Exploring a nanobody's interface with transcription factor IIE

The starting design is a 119-residue nanobody that sits against a largely helical surface of the HTH TFE/IIEalpha-type domain of general transcription factor IIE subunit 1, from Dictyostelium discoideum. Every structure and every effect on binding described here is predicted by a model rather than measured.

Target sequence: LDDLVKMVIRAFYPDEYAVIIDGLLREKKRIKDEDLALRLRIQQKYVRKILMDLKGDSMVKSSDVKVEAKGPNERGSTHLLWYIDYKHII

Starting nanobody: QWQLVESGGGLVQAGGSLRLSCTASGFTFDIVIMGWYRQTAGNEREWVAFIDNGGRTVYADSVKGRFTISRDNAKNTVYLQMNSLKPEDTAVYYCATIARSRGKVQLYWGQGTPVTVSS

Structure prediction before any mutation:
Amino acid sequence: LDDLVKMVIRAFYPDEYAVIIDGLLREKKRIKDEDLALRLRIQQKYVRKILMDLKGDSMVKSSDVKVEAKGPNERGSTHLLWYIDYKHII
Amino acid sequence: QWQLVESGGGLVQAGGSLRLSCTASGFTFDIVIMGWYRQTAGNEREWVAFIDNGGRTVYADSVKGRFTISRDNAKNTVYLQMNSLKPEDTAVYYCATIARSRGKVQLYWGQGTPVTVSS
């Protein structure tokens, strides 16, 4: 399936979009855009811009993951995790 | 109005071969990627093999070395040569195209051709 995703992204998108998709395929897990940016050595702002474009084309999805407070007086937080939208491609 | 017409399916014994073909017509835009999905009863459709308009191919691991995809761009026809068939290859095989339509990457697929591999 990953090979088909790679063929599709390269056929229809610029090279920098393929770099982002290749990065997501390597992760095997949903990932924050800041972590993906670190692994790819690309500015987070640029990675997020491409991910938003790809989300608009239904090539990727994002999900909210809430990190619950671990005790009294701690704040929970929400993280946006990114992953390939395989159902759209299939 | 576009059309995808599959042919070549049937019944074959394990270890045998079949050749599927599919002709695309009526598309108003360039067909970039052609290929095949398959679906067994009660399961999700799975990809099999795809070929782009430059001849580059990709295969699912389950069919690598046994299936060969090829394409005749002049006829808008894709072929799937299926060798060393196994009972687990039994499925309905769907011709598919992938193209950009209205700014989005879209999948188009045909009615399917059944393939049965007996043990």

Numbering runs sequentially along each chain, not by an antibody scheme. In CDR1, binder I33 lies against a hydrophobic patch formed by target M7, V8, A11 and F12. Framework W47 and CDR2 residues F50, D52 and V58 cover the area around target L4 and M7, while CDR3 meets target F12 and Y13. All mutations are in the binder, and each candidate is built on the running best.

The first candidate, V105I, enlarges a CDR3 valine that touches target F12 and Y13. It scores about level with the start and is not kept. The isoleucine also reaches target V8, but that extra hydrophobic contact seems to add little.

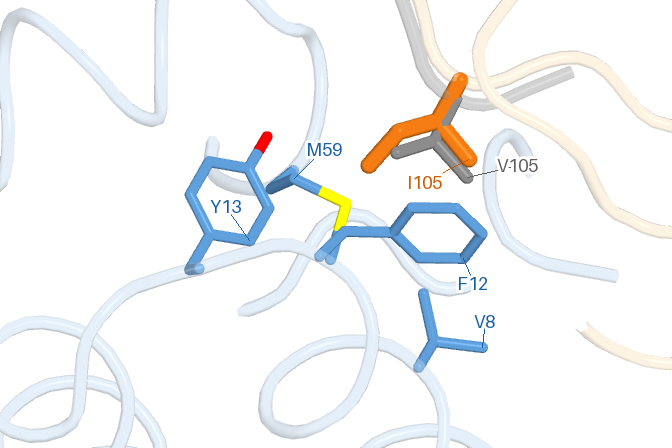
V105I beside target V8, F12, Y13 and M59, with the old side chain gray, the new one orange and target residues blue. Here and below, any dashes link polar atoms that lie close in one sampled model; a bond that most other predictions lack is treated as absent in the text.

V58A/V105I/L107Q repeats that mutation, trims a valine lying against target D3, L4 and M7, and replaces a leucine that grazes target I89 and I90. Predicted affinity is essentially unchanged, so the start remains the running best. Q107 hydrogen bonds to the backbone of target I89 and I90, while A58 loses target L4. Gains and losses may cancel.

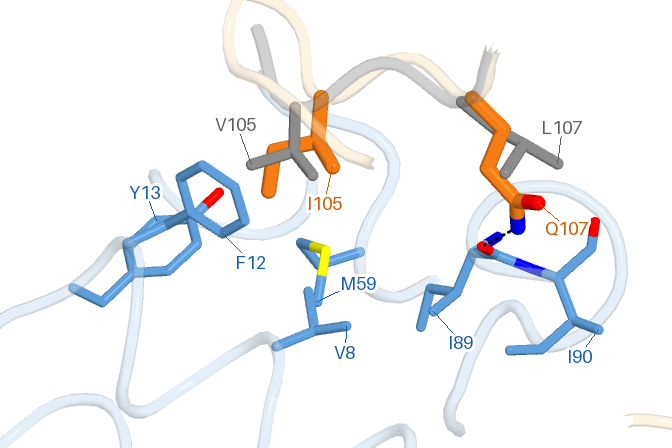
V105I and L107Q with target V8, F12, Y13, M59, I89 and I90.

V32P/A99L/V105I alters three residues around target F12, which both valines contact and the alanine only brushes. It too comes out even in the prediction and is set aside. P32 and L99 meet that ring much as their predecessors do, and I105 trades target Y13 for V8 and M59, apparently without net benefit.

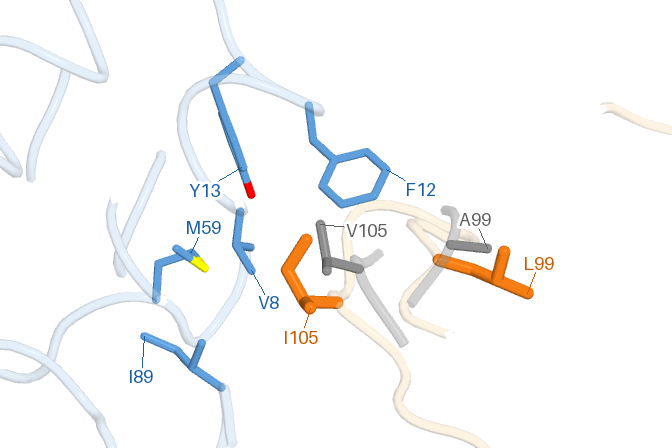
V105I and A99L with target V8, F12, Y13, M59 and I89.

V32I/N53T/L107Q changes the valine on target F12, a CDR2 asparagine with no lasting target contact, and the leucine near target I89 and I90. The combination is expected to enhance affinity and becomes the running best. I32 stays on target F12, T53 remains unengaged, and Q107 hydrogen bonds to the backbone of target H88 and I89. An amide can satisfy exposed backbone groups as leucine cannot, which may contribute, although L107Q was also in an earlier neutral combination and cannot take sole credit.

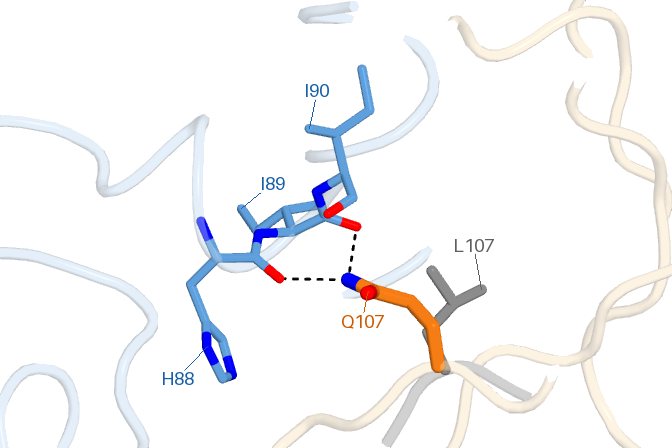
L107Q with target H88, I89 and I90.

Next comes V58A/A99F/V105I/Q106K. In the running best, V58 touches target D3, L4 and M7, A99 skims target F12, V105 meets target V8, Y13, M59 and H88, and Q106 has no regular partner. The candidate comes out ahead in the prediction, and all four mutations carry forward. A58 keeps target D3 and L4, I105 keeps only target V8, and F99 and K106 add no contacts. However, the unchanged binder K104 now hydrogen bonds to target S58 and the backbone of target G56, suggesting that the mutations together reposition CDR3.

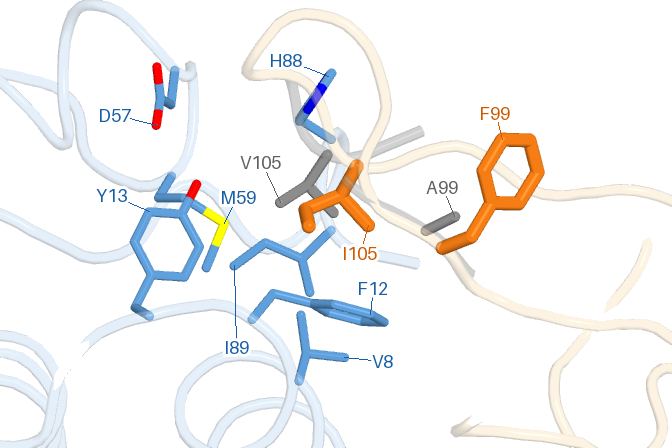
V105I and A99F with target V8, F12, Y13, D57, M59, H88 and I89.

R56Y/T57P/A58V rewrites a stretch of CDR2, where R56 lightly touches target M7 and R10, T57 grazes target D3 and M7, and A58 rests on target D3 and L4. It is about as likely to bind, by the model, and is not adopted. V58 regains target M7, but Y56 and P57 remain marginal, which may be why little changes.

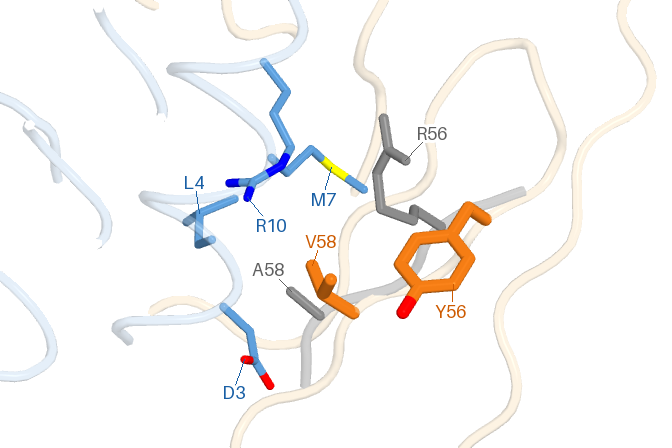
A58V and R56Y with target D3, L4, M7 and R10.

I32P/A58V/Q107I replaces the isoleucine on target F12, the alanine on target D3 and L4, and the glutamine bonded to the backbone of target I89. It scores below the running best. V58 again reaches target M7, and I107 leans on target I90 but cannot make the side-chain hydrogen bond. That loss, or a proline constraining CDR1, could be responsible.

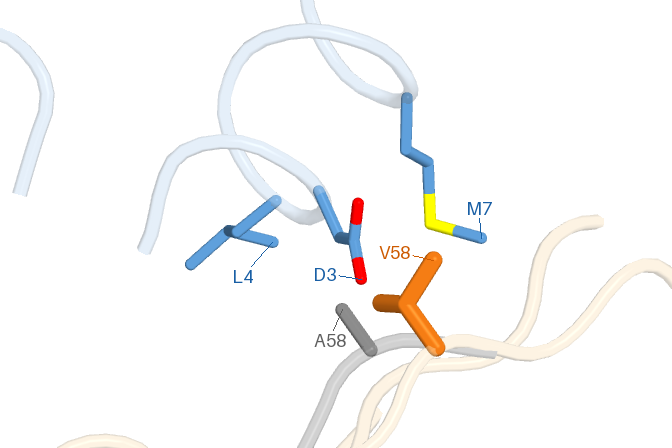
A58V with target D3, L4 and M7.

F50Y adds a hydroxyl to the CDR2 ring that lies against target L4 and M7. This candidate is far less likely to bind, by the model. No reliable placement of the nanobody emerges, so there are no new contacts to read. Plausibly the site is too snug and hydrophobic to accommodate an added polar group.

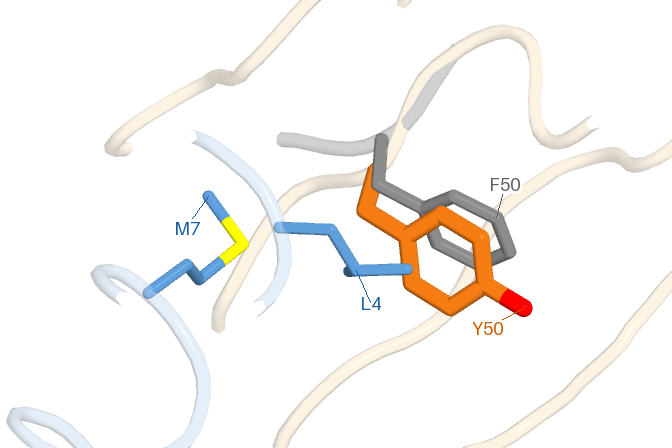
F50Y with target L4 and M7.

D52F puts an aromatic ring in place of the small, acidic side chain beside target M7. It is expected to reduce affinity sharply. F52 contacts target M7 and A11, but binder I33 loses target V8, and binder A58 moves off target D3 and L4. The bulk probably disturbs the neighboring fit, even though a hydrophobic residue looks like a natural partner for methionine.

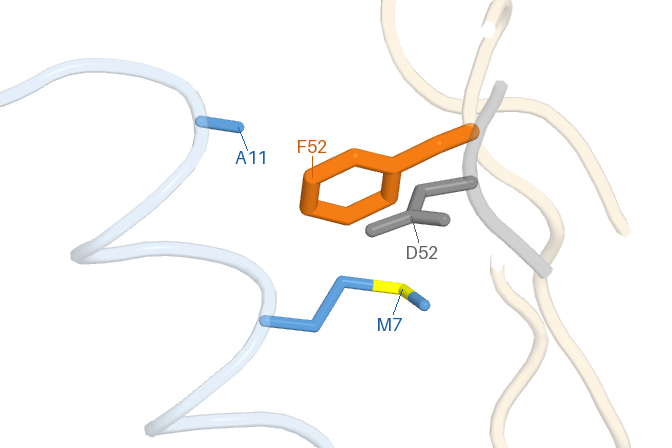
D52F with target M7 and A11.

R56W replaces the arginine at the fringe of target M7 and R10. It is expected neither to help nor to hurt, and the arginine stays. W56 lies against target R10, which also forms a salt bridge with binder D52. Removing a positive charge near another seems attractive, but this edge of the interface may be too exposed for it to matter.

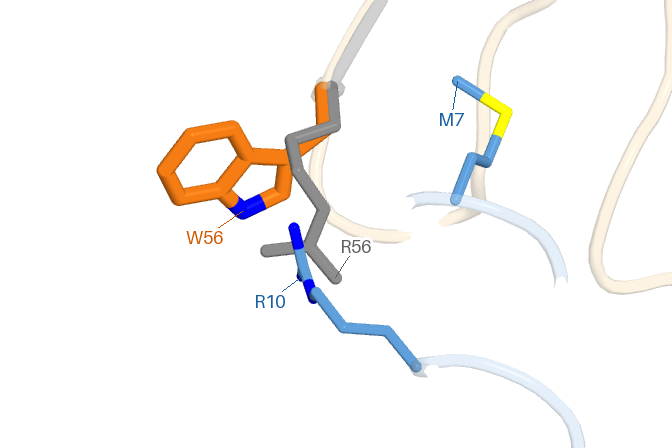
R56W with target M7 and R10.

R100V shortens a CDR3 arginine that rests on target F12 and Y13, hydrogen bonds to the F12 backbone and forms a salt bridge with target D57. It comes out far behind in the prediction. Valine retains only the nonpolar contact with target F12, so the position likely needs length, positive charge or both.

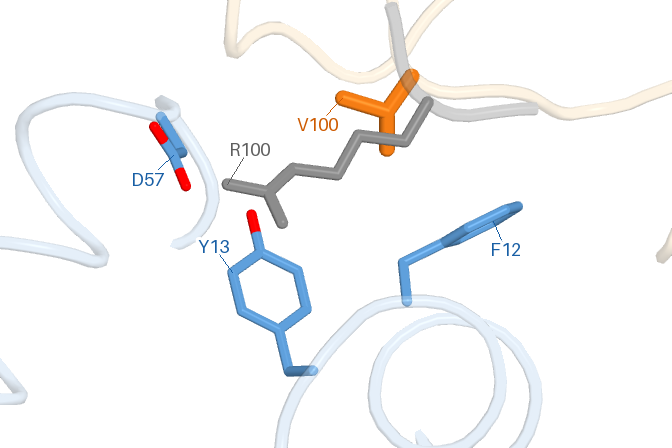
R100V with target F12, Y13 and D57.

T57P now appears alone, replacing the threonine that skirts target D3 and M7. It is expected to hurt binding. P57 still brushes target M7, but binder D52 loses that methionine and binder A58 loses target L4. Proline may bend CDR2 unfavorably, though the effect seems to depend on its neighbors, since it was tolerated alongside R56Y/A58V.

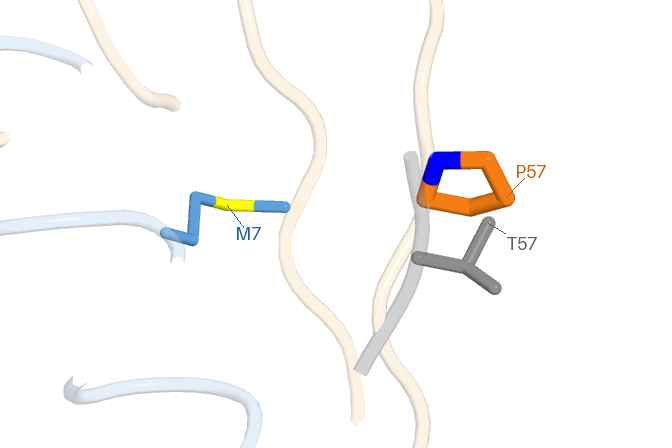
T57P with target M7.

R56Y/F99A/S101D/K106R changes peripheral residues: R56 is loosely against target M7 and R10, F99 grazes target F12, and the other two have no persistent contact. The candidate scores below the running best. Y56 settles on target M7 as binder D52 switches to target R10, and binder R100 loses target Y13. Residues with little contact may still shape the loops, but the cause cannot be assigned to any one of them.

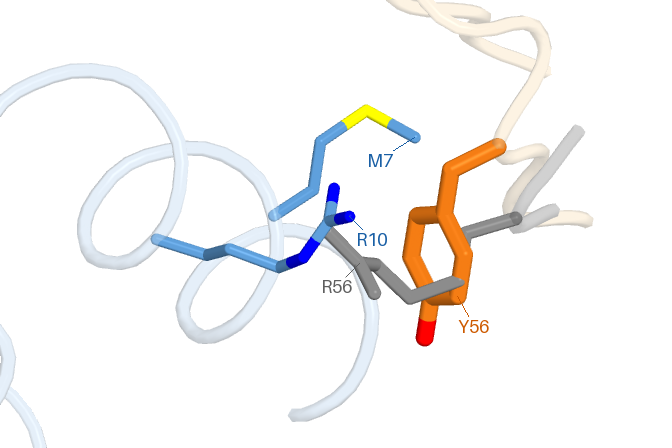
R56Y with target M7 and R10.

I32P/A58V/F99A/K106Q places proline at the CDR1 contact with target F12 and restores three starting residues, replacing A58 on target D3 and L4, F99 near target F12, and the unengaged K106. It is expected to reduce affinity. V58 recovers target M7, yet binder I33 loses target F12 and binder K104 loses its bond to target G56. Both CDR1 and CDR3 appear to sit less well.

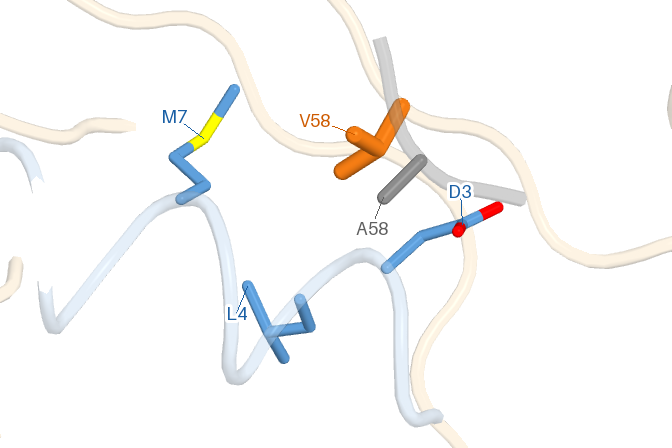
A58V with target D3, L4 and M7.

I32M/D52Y/R100Y changes the residues touching target F12, target M7, and target F12, Y13 and D57, respectively. It scores far below the running best, and the model cannot settle on a bound arrangement. The result fits the earlier costs of an aromatic ring at binder position 52 and an uncharged residue at 100, and says little about M32.

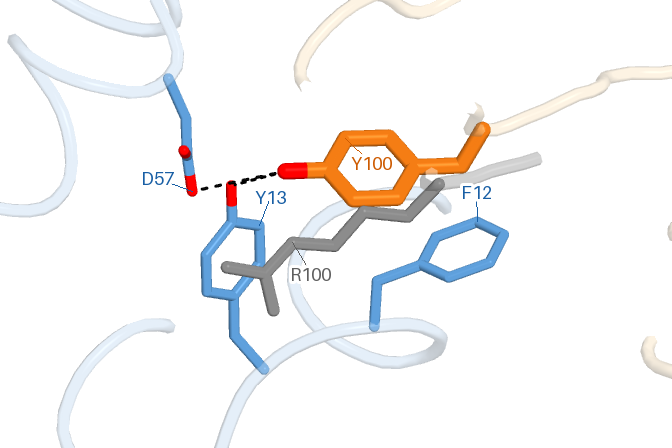
R100Y with target F12, Y13 and D57.

I32P/K104R/K106R combines proline at the target F12 contact with two lysine replacements. K104 touches target D57 and hydrogen bonds to target G56 and S58, whereas K106 has no stable partner. The candidate is less likely to bind, by the model. P32 keeps target F12, but R104 gives up the lysine's contacts and only grazes target H88. Arginine's broad tip may fit poorly here, though I32P also appears in other losing combinations.

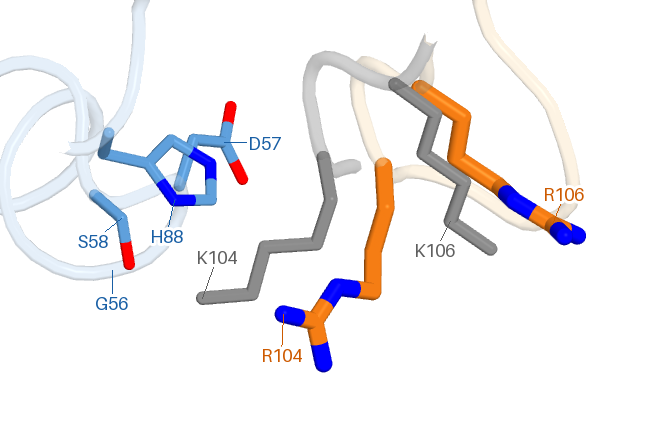
K104R and K106R with target G56, D57, S58 and H88.

R100K puts lysine in place of the arginine spanning target F12, Y13 and D57. It comes out slightly ahead in the prediction and becomes the running best. K100 keeps the aromatic contacts and the salt bridge without the backbone hydrogen bond, while binder K104 and I105 gain contacts with target H88, and I105 with target F12. Considering valine and tyrosine as well, reach and positive charge seem to matter more than that bond.

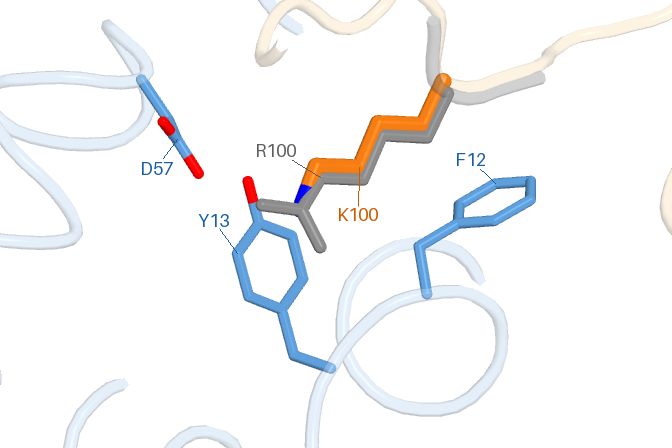
R100K with target F12, Y13 and D57.

The best design overall therefore carries V32I/N53T/V58A/A99F/R100K/V105I/Q106K/L107Q. It scores far above the start in the prediction, although the model is only moderately confident of its interface.

Final nanobody: QWQLVESGGGLVQAGGSLRLSCTASGFTFDIIIMGWYRQTAGNEREWVAFIDTGGRTAYADSVKGRFTISRDNAKNTVYLQMNSLKPEDTAVYYCATIFKSRGKIKQYWGQGTPVTVSS

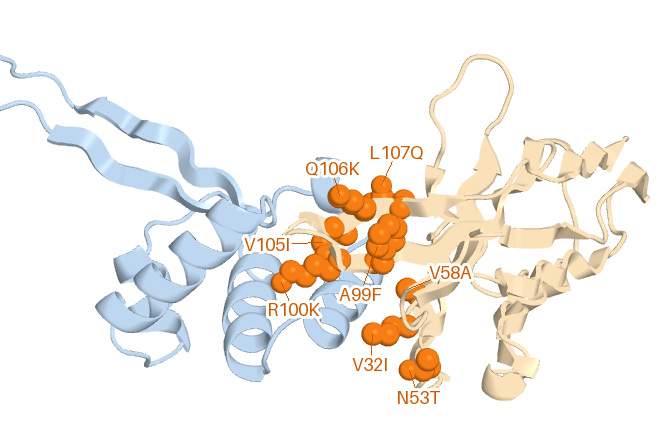
The final complex, with the target pale blue, the binder pale orange and side chains that differ from the start as orange spheres.

Against this target, the predictions favor a hydrophobic center with polar contacts along one side. Binder I32, I33, W47, F50, I98 and I105 cover the patch formed by target L4, M7, V8, A11 and F12, with compact D52 and A58 beside them. In CDR3, they favor a long, positive side chain at 100 to reach target D57. They also appear to favor lysine at 104 for target G56 and S58, and glutamine at 107 for the backbone of target I89, though that evidence comes from combined mutations. Binder position 56 can accept an aromatic residue without evident gain.

The predictions argue most strongly against tyrosine at binder position 50, an aromatic ring at 52 and a short, uncharged residue at 100. Proline at 32 or 57 is sometimes tolerated but never part of an improvement. Throughout, an added contact seems to count for little when neighboring residues lose their own fit.